# Side-chain swaps in a minibinder against a DUF2093 domain-containing protein

The target is a DUF2093 domain-containing protein from Alphaproteobacteria.

Target sequence: MNMHTPSTPLPGQAILHYGDGDYTVMRPGKFVICAISGKQVPLEALKYWNPRTQEAFAGPEEALQRWKSLPPLSAKG

Starting minibinder sequence: SRLRARAAEVVAILRKDPNYGDKVNDDDIQLTNGYLMVFGLKGAPAKPKDPLLGYPVETYVDKDNTLLIVVDVKQ

Backbone model:
Amino acid sequence: MNMHTPSTPLPGQAILHYGDGDYTVMRPGKFVICAISGKQVPLEALKYWNPRTQEAFAGPEEALQRWKSLPPLSAKG
Amino acid sequence: SRLRARAAEVVAILRKDPNYGDKVNDDDIQLTNGYLMVFGLKGAPAKPKDPLLGYPVETYVDKDNTLLIVVDVKQ
Repeated sequence: MNMHTPSTPLPGQAILHYGDGDYTVMRPGKFVICAISGKQVPLEALKYWNPRTQEAFAGPEEALQRWKSLPPLSAKG
Repeated sequence: SRLRARAAEVVAILRKDPNYGDKVNDDDIQLTNGYLMVFGLKGAPAKPKDPLLGYPVETYVDKDNTLLIVVDVKQ
């Protein structure tokens, strides 16, 4: 069960659970992947994520782009 | 936590500001790593006049004139 396709990250890629204001480390690593640009984001540089979608972003512009594409919470998520 | 309390104070200021207050939605507010993000401020002025308790503030406007305000409440 430790080897499953959705959680098979790149070498060095962390898996995090994103909360409101913090995250917890589910799998240790050095970086995550920006959901918009595909860039590697080192954990020490990680500032922006969306807890609803569990996505990380390289910057605020990417976070804004994702926010705009999401349906309102009154719609299917 | 202290950061969440600071973020709540800034949100309260924005909610009382006539330029932003009726555009601020709880679902469009996020706090990540000490950065308070307020999304979806379409049609709002790009820069708040209120100093927001003196925290560093950055604003981002996309091609659709949608404003994101980012407030660094770690400071």

All structures and binding effects described here are computed predictions, and none is an experimental result.

## Round 1: T66N

Thr66, on the binder's fourth strand, rests against the target's Trp67 and is swapped for asparagine. The variant ranks higher than the starting design and becomes the current lead. Asn66 keeps the Trp67 contact and also reaches the target's Lys68. Its amide extends farther than threonine's hydroxyl, which may let it cover more of this target helix while staying polar.

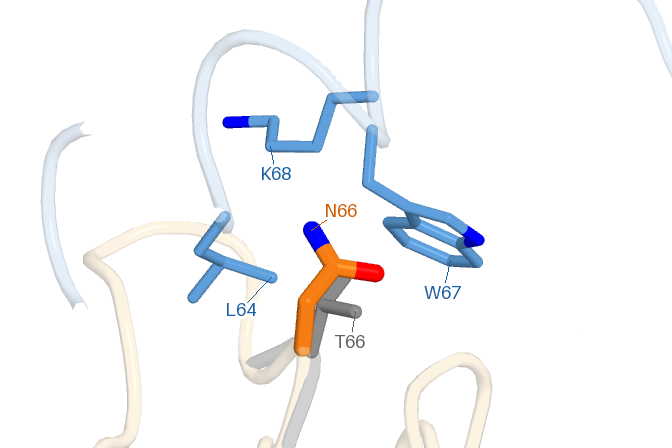
T66N beside target Leu64, Trp67 and Lys68, with the old side chain in gray, the new one in orange and target residues in blue. Only one of the repeated predictions is pictured each time, with dashes for its possible hydrogen bonds; some don't hold up in repeat predictions, and the text doesn't count them.

## Round 2: T32A

Alanine replaces the binder's loop residue Thr32, which hydrogen-bonds to the backbone of target Lys47 and touches target Trp49. This is predicted to weaken binding, so threonine stays. Ala32 still meets Trp49 but has no hydroxyl to offer the target backbone, and the missing hydrogen bond is the likely cost.

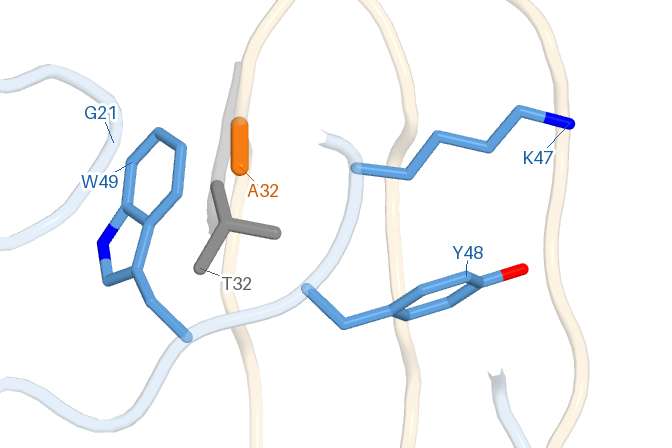
T32A with target residues Gly21, Lys47, Tyr48 and Trp49.

## Round 3: D62R

On the binder's third strand, Asp62 lies against target Leu64 and Lys68 and forms a salt bridge with the lysine. Swapping it for arginine is predicted to be strongly deleterious, and the current lead stands. The variant cannot be placed reliably on the target, so its contacts are unknown. Reversing the charge probably turns an attraction to Lys68 into a repulsion.

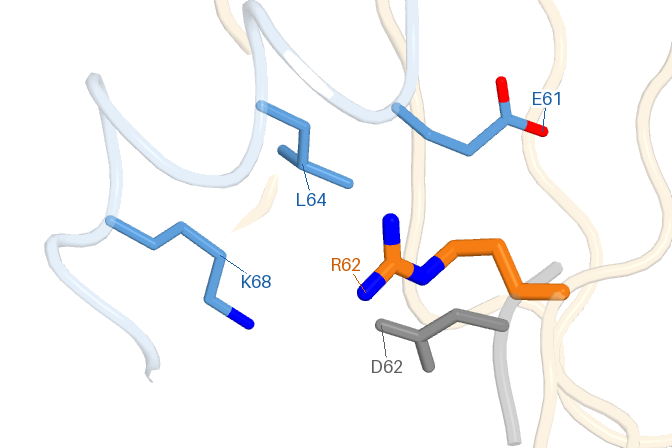
D62R near Glu61, Leu64 and Lys68 of the target.

## Round 4: D27L

Asp27, in a binder loop, touches the target's Leu73 and is changed to leucine. The design ranks far lower and is set aside, with no dependable model of the complex. Pairing two leucines looks reasonable, and the old contact does not account for the drop. Aspartate may help shape the loop or suit a position largely exposed to water.

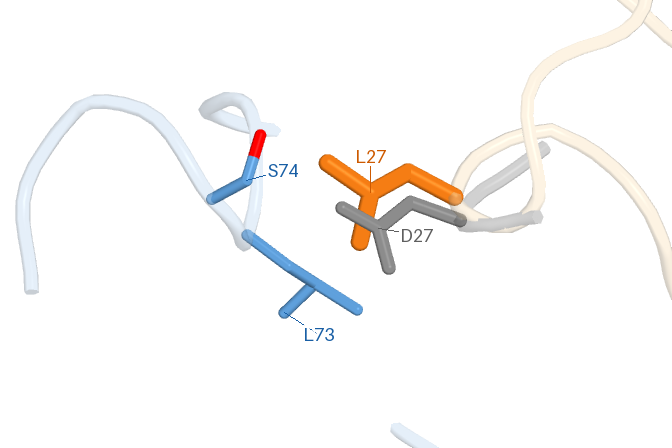
D27L laid onto the earlier design's pose, with target Leu73 and Ser74.

## Round 5: Y60V

This round puts valine in place of Tyr60, a residue on the binder's third strand that contacts target Pro60. The swap is predicted to strengthen binding and joins T66N in the current lead. Val60 touches the target's Glu61 and Leu64 as well as Pro60. A compact, branched side chain seems to fit against the start of this target helix better than a long aromatic one, and valine is also well suited to a strand.

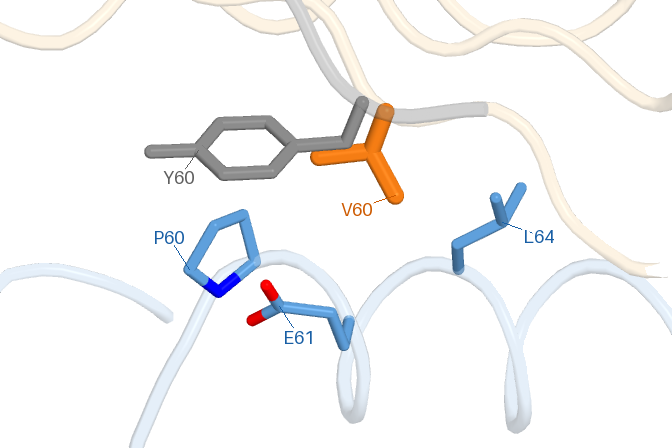
Y60V alongside target Pro60, Glu61 and Leu64.

## Round 6: F39K

In the current lead, the binder's loop residue Phe39 sits against Ala63, Leu64 and Trp67 of the target helix. With lysine there, predicted binding is much weaker, and the swap is dropped. No trustworthy arrangement of the two proteins emerges. The likely problem is that a flexible, charged side chain replaces a flat ring on a nonpolar patch.

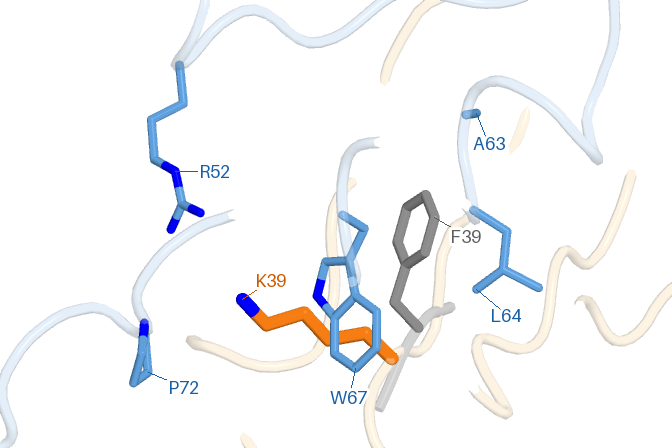
F39K superimposed on the earlier design's pose, with target Arg52, Ala63, Leu64, Trp67 and Pro72.

## Round 7: F39I

The binder's Phe39, spanning target Ala63, Leu64 and Trp67, now becomes isoleucine. This variant ranks far below the current lead, which keeps its phenylalanine. Ile39 reaches only Trp67. Elsewhere, binder Val60 loses target Leu64 and binder Asn66 loses target Trp67, although binder Val70 gains a contact with target Tyr48. Nonpolar character alone appears insufficient, and the ring's reach and shape may help seat the neighboring strands.

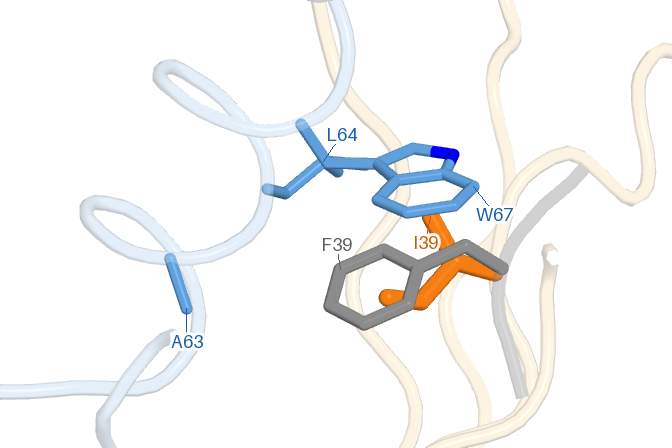
F39I with the target's Ala63, Leu64 and Trp67.

## Round 8: Y35D

Tyr35, on the binder's second strand, leans against target Lys47 and is swapped for aspartate. The change is predicted to weaken binding sharply and is not kept. The modelled complex is too uncertain to show new contacts. Aspartate could in principle pair with a lysine, but this position may instead need to cover the hydrocarbon part of Lys47, which a short, charged side chain does poorly.

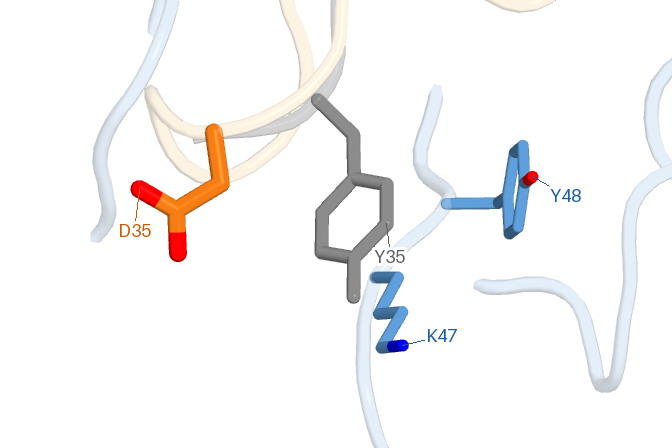
Y35D next to target Lys47 and Tyr48.

## Round 9: F39S

Serine takes the place of binder Phe39, whose ring contacts target Ala63, Leu64 and Trp67. The result ranks far lower, leaving the current lead unchanged. The binder adopts a different pose, in which Ser39 touches Leu64 and hydrogen-bonds to target Lys68. That bond apparently cannot make up for the ring. Taken with lysine and isoleucine, serine suggests that this site needs a broad nonpolar surface.

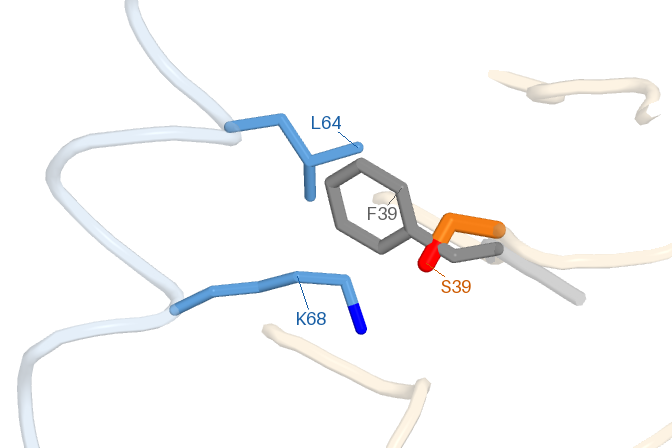
F39S with the old binder laid onto the new pose, showing target Leu64 and Lys68.

## Round 10: D28F

The binder's loop residue Asp28 both touches and hydrogen-bonds to target Trp67. Replacing it with phenylalanine is predicted to be highly deleterious, so aspartate remains. Phe28 still lies against Trp67, but the hydrogen bond is gone. A tryptophan offers an NH donor as well as an aromatic face, and this position probably needs an acceptor for that donor.

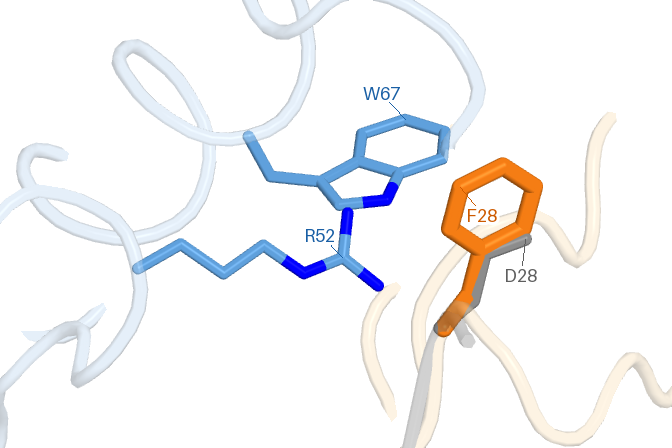
D28F with target Arg52 and Trp67.

## Round 11: N33W

Asn33, a binder loop residue that contacts target Trp49 in the current lead, is swapped for tryptophan. The variant ranks lower and is not carried forward. Trp33 keeps Trp49 and adds target Tyr23, while binder Val70 picks up target Tyr48. These added contacts leave the lower rank unexplained. One possibility is that the loop accommodates asparagine more easily than a bulky ring.

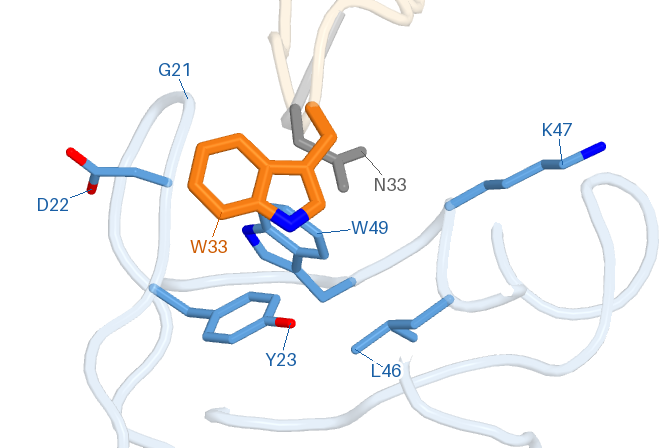
N33W among target Gly21, Asp22, Tyr23, Leu46, Lys47 and Trp49.

## Round 12: D28P

Here proline replaces binder Asp28, the hydrogen-bond partner of target Trp67. A large weakening of binding is predicted, and the current lead holds. Pro28 makes no consistent contact with the target, though binder Leu31 gains one with target Asp20. Like phenylalanine, proline lacks a side-chain acceptor, which again points to the lost hydrogen bond. Its rigid backbone may also distort the loop.

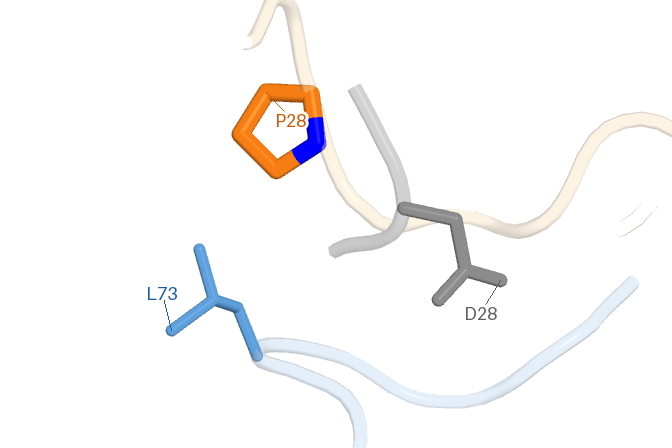
D28P with the old binder superimposed on the new pose, showing target Leu73.

## Round 13: V60K

The binder's Val60, in contact with target Pro60, Glu61 and Leu64, is changed to lysine. The swap is predicted to be deleterious, and valine is retained. Lys60 touches Pro60 and Glu61 and forms a salt bridge with the glutamate, but it misses Leu64. Tyrosine also lacks that contact, so a close nonpolar fit against Leu64 may matter more here than a charge pair.

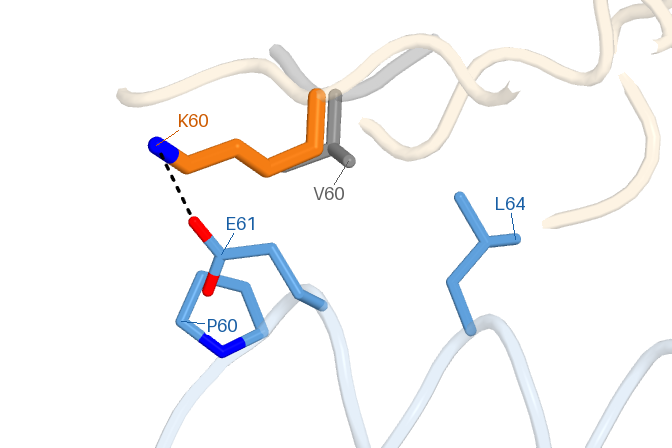
V60K beside the target's Pro60, Glu61 and Leu64.

## Round 14: Q30K

Gln30, on the binder's first strand, only grazes the target's Trp49, Asn50 and Pro51. A lysine at this position ranks far lower and is discarded. Its placement on the target is unresolved, and glutamine's light contacts give little clue to so large an effect. There may be too little room or water beside this target loop for a longer, charged side chain.

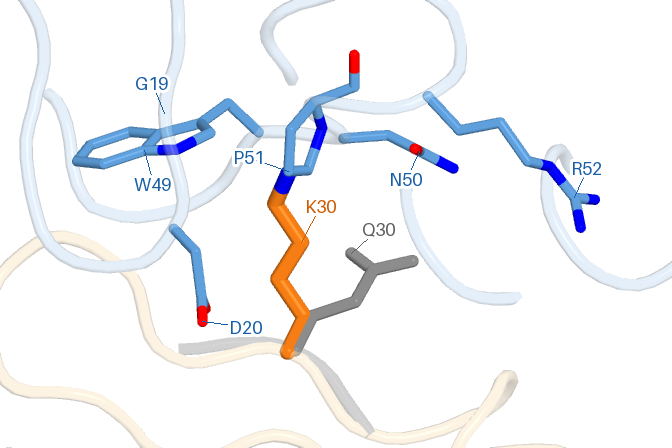
Q30K laid onto the earlier design's pose, with target Gly19, Asp20, Trp49, Asn50, Pro51 and Arg52.

## Round 15: Y35I

Isoleucine replaces binder Tyr35, the second-strand residue resting on target Lys47. This swap is predicted to be beneficial and enters the current lead alongside T66N and Y60V. Ile35 keeps Lys47 and also contacts target Tyr48. A branched, strand-favoring side chain probably fits this target loop more closely than tyrosine does, while supplying the nonpolar surface that aspartate lacks.

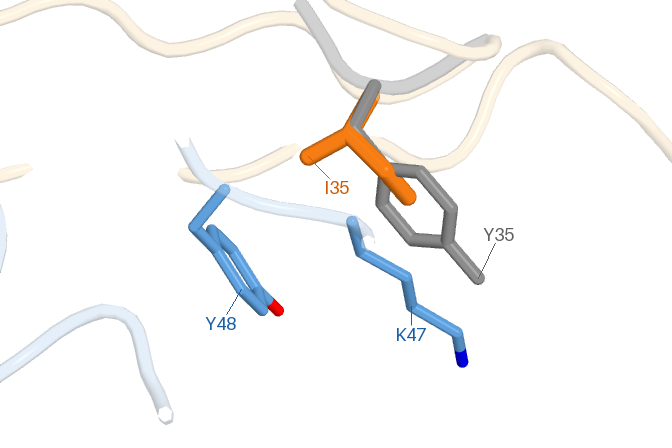
Y35I with Lys47 and Tyr48 of the target.

## Round 16: E58W

Glu58, on the binder's third strand, sits near the like-charged Glu61 of the target and is swapped for tryptophan. The variant ranks far below the current lead, so glutamate stays. No reliable binding geometry is available to explain why. Removing a repulsion might be expected to help, but the large ring may crowd the interface or disturb the binder's own sheet.

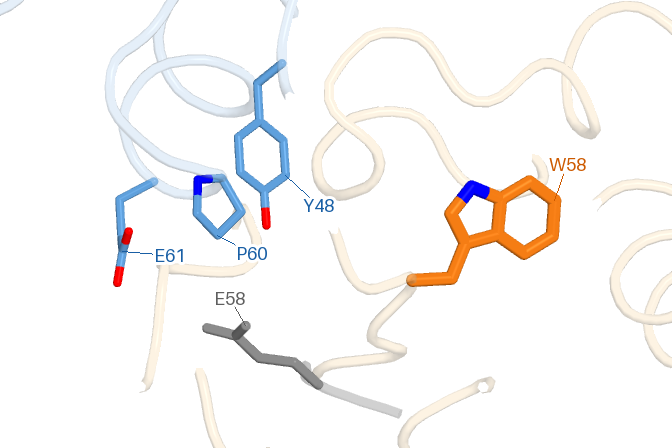
E58W overlaid on the earlier design's pose, with target Tyr48, Pro60 and Glu61.

## T66N, Y60V and Y35I together

The highest-ranked design in the series carries T66N, Y60V and Y35I. It ranks far higher than the start, and its interface is predicted with confidence. In this model binder Asn66 touches only target Trp67, so the Lys68 contact seen in round 1 is an uncertain explanation for that swap's benefit.

Final sequence: SRLRARAAEVVAILRKDPNYGDKVNDDDIQLTNGILMVFGLKGAPAKPKDPLLGYPVETVVDKDNNLLIVVDVKQ

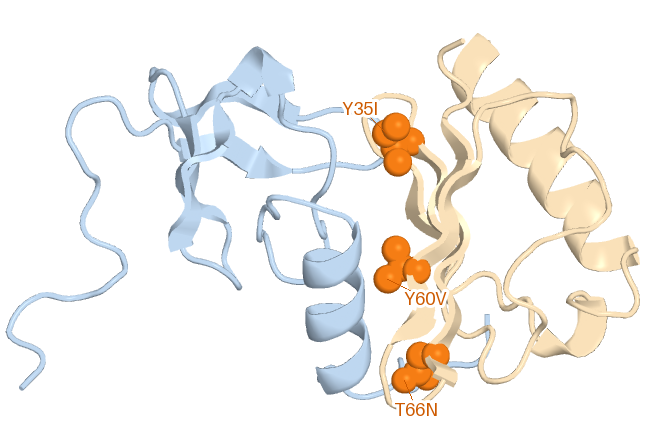
The whole final complex, with the target in pale blue, the binder in pale orange and the side chains that differ from the start as orange spheres.

## What this target wants from a binder

The predictions favor closely fitted nonpolar side chains along the target helix from Pro60 to Lys68. Binder position 39 prefers phenylalanine, which spans target Ala63, Leu64 and Trp67 and ranks far above isoleucine, serine and lysine. Binder position 60 prefers compact valine to tyrosine or lysine.

Around that patch, the favored binder residues are polar: Asp28 to hydrogen-bond with target Trp67, Asp62 to pair with target Lys68, and Asn66 beside the same tryptophan. At the target loop from Lys47 to Trp49, the models favor a branched hydrophobe at binder position 35, the hydroxyl of Thr32, and Asn33 over tryptophan.

Other modelled contacts are untested by any swap. Binder Arg4 and Leu31 hydrogen-bond to the backbones of target Asp20 and Gly21, respectively, and binder Asp64 forms a salt bridge with target Lys68. Binder Met37 covers target Tyr48, while binder Leu68 meets target Pro60 and Leu64.

The predictions argue against the positive charges tried at binder positions 30, 39, 60 and 62, against aspartate at 35, and against trading Asp27, Asp28 or Glu58 for the nonpolar residues tried there. An added contact or salt bridge does not by itself raise a design's rank. The favored swaps appear to refine the fit while keeping each position's broadly polar or nonpolar character.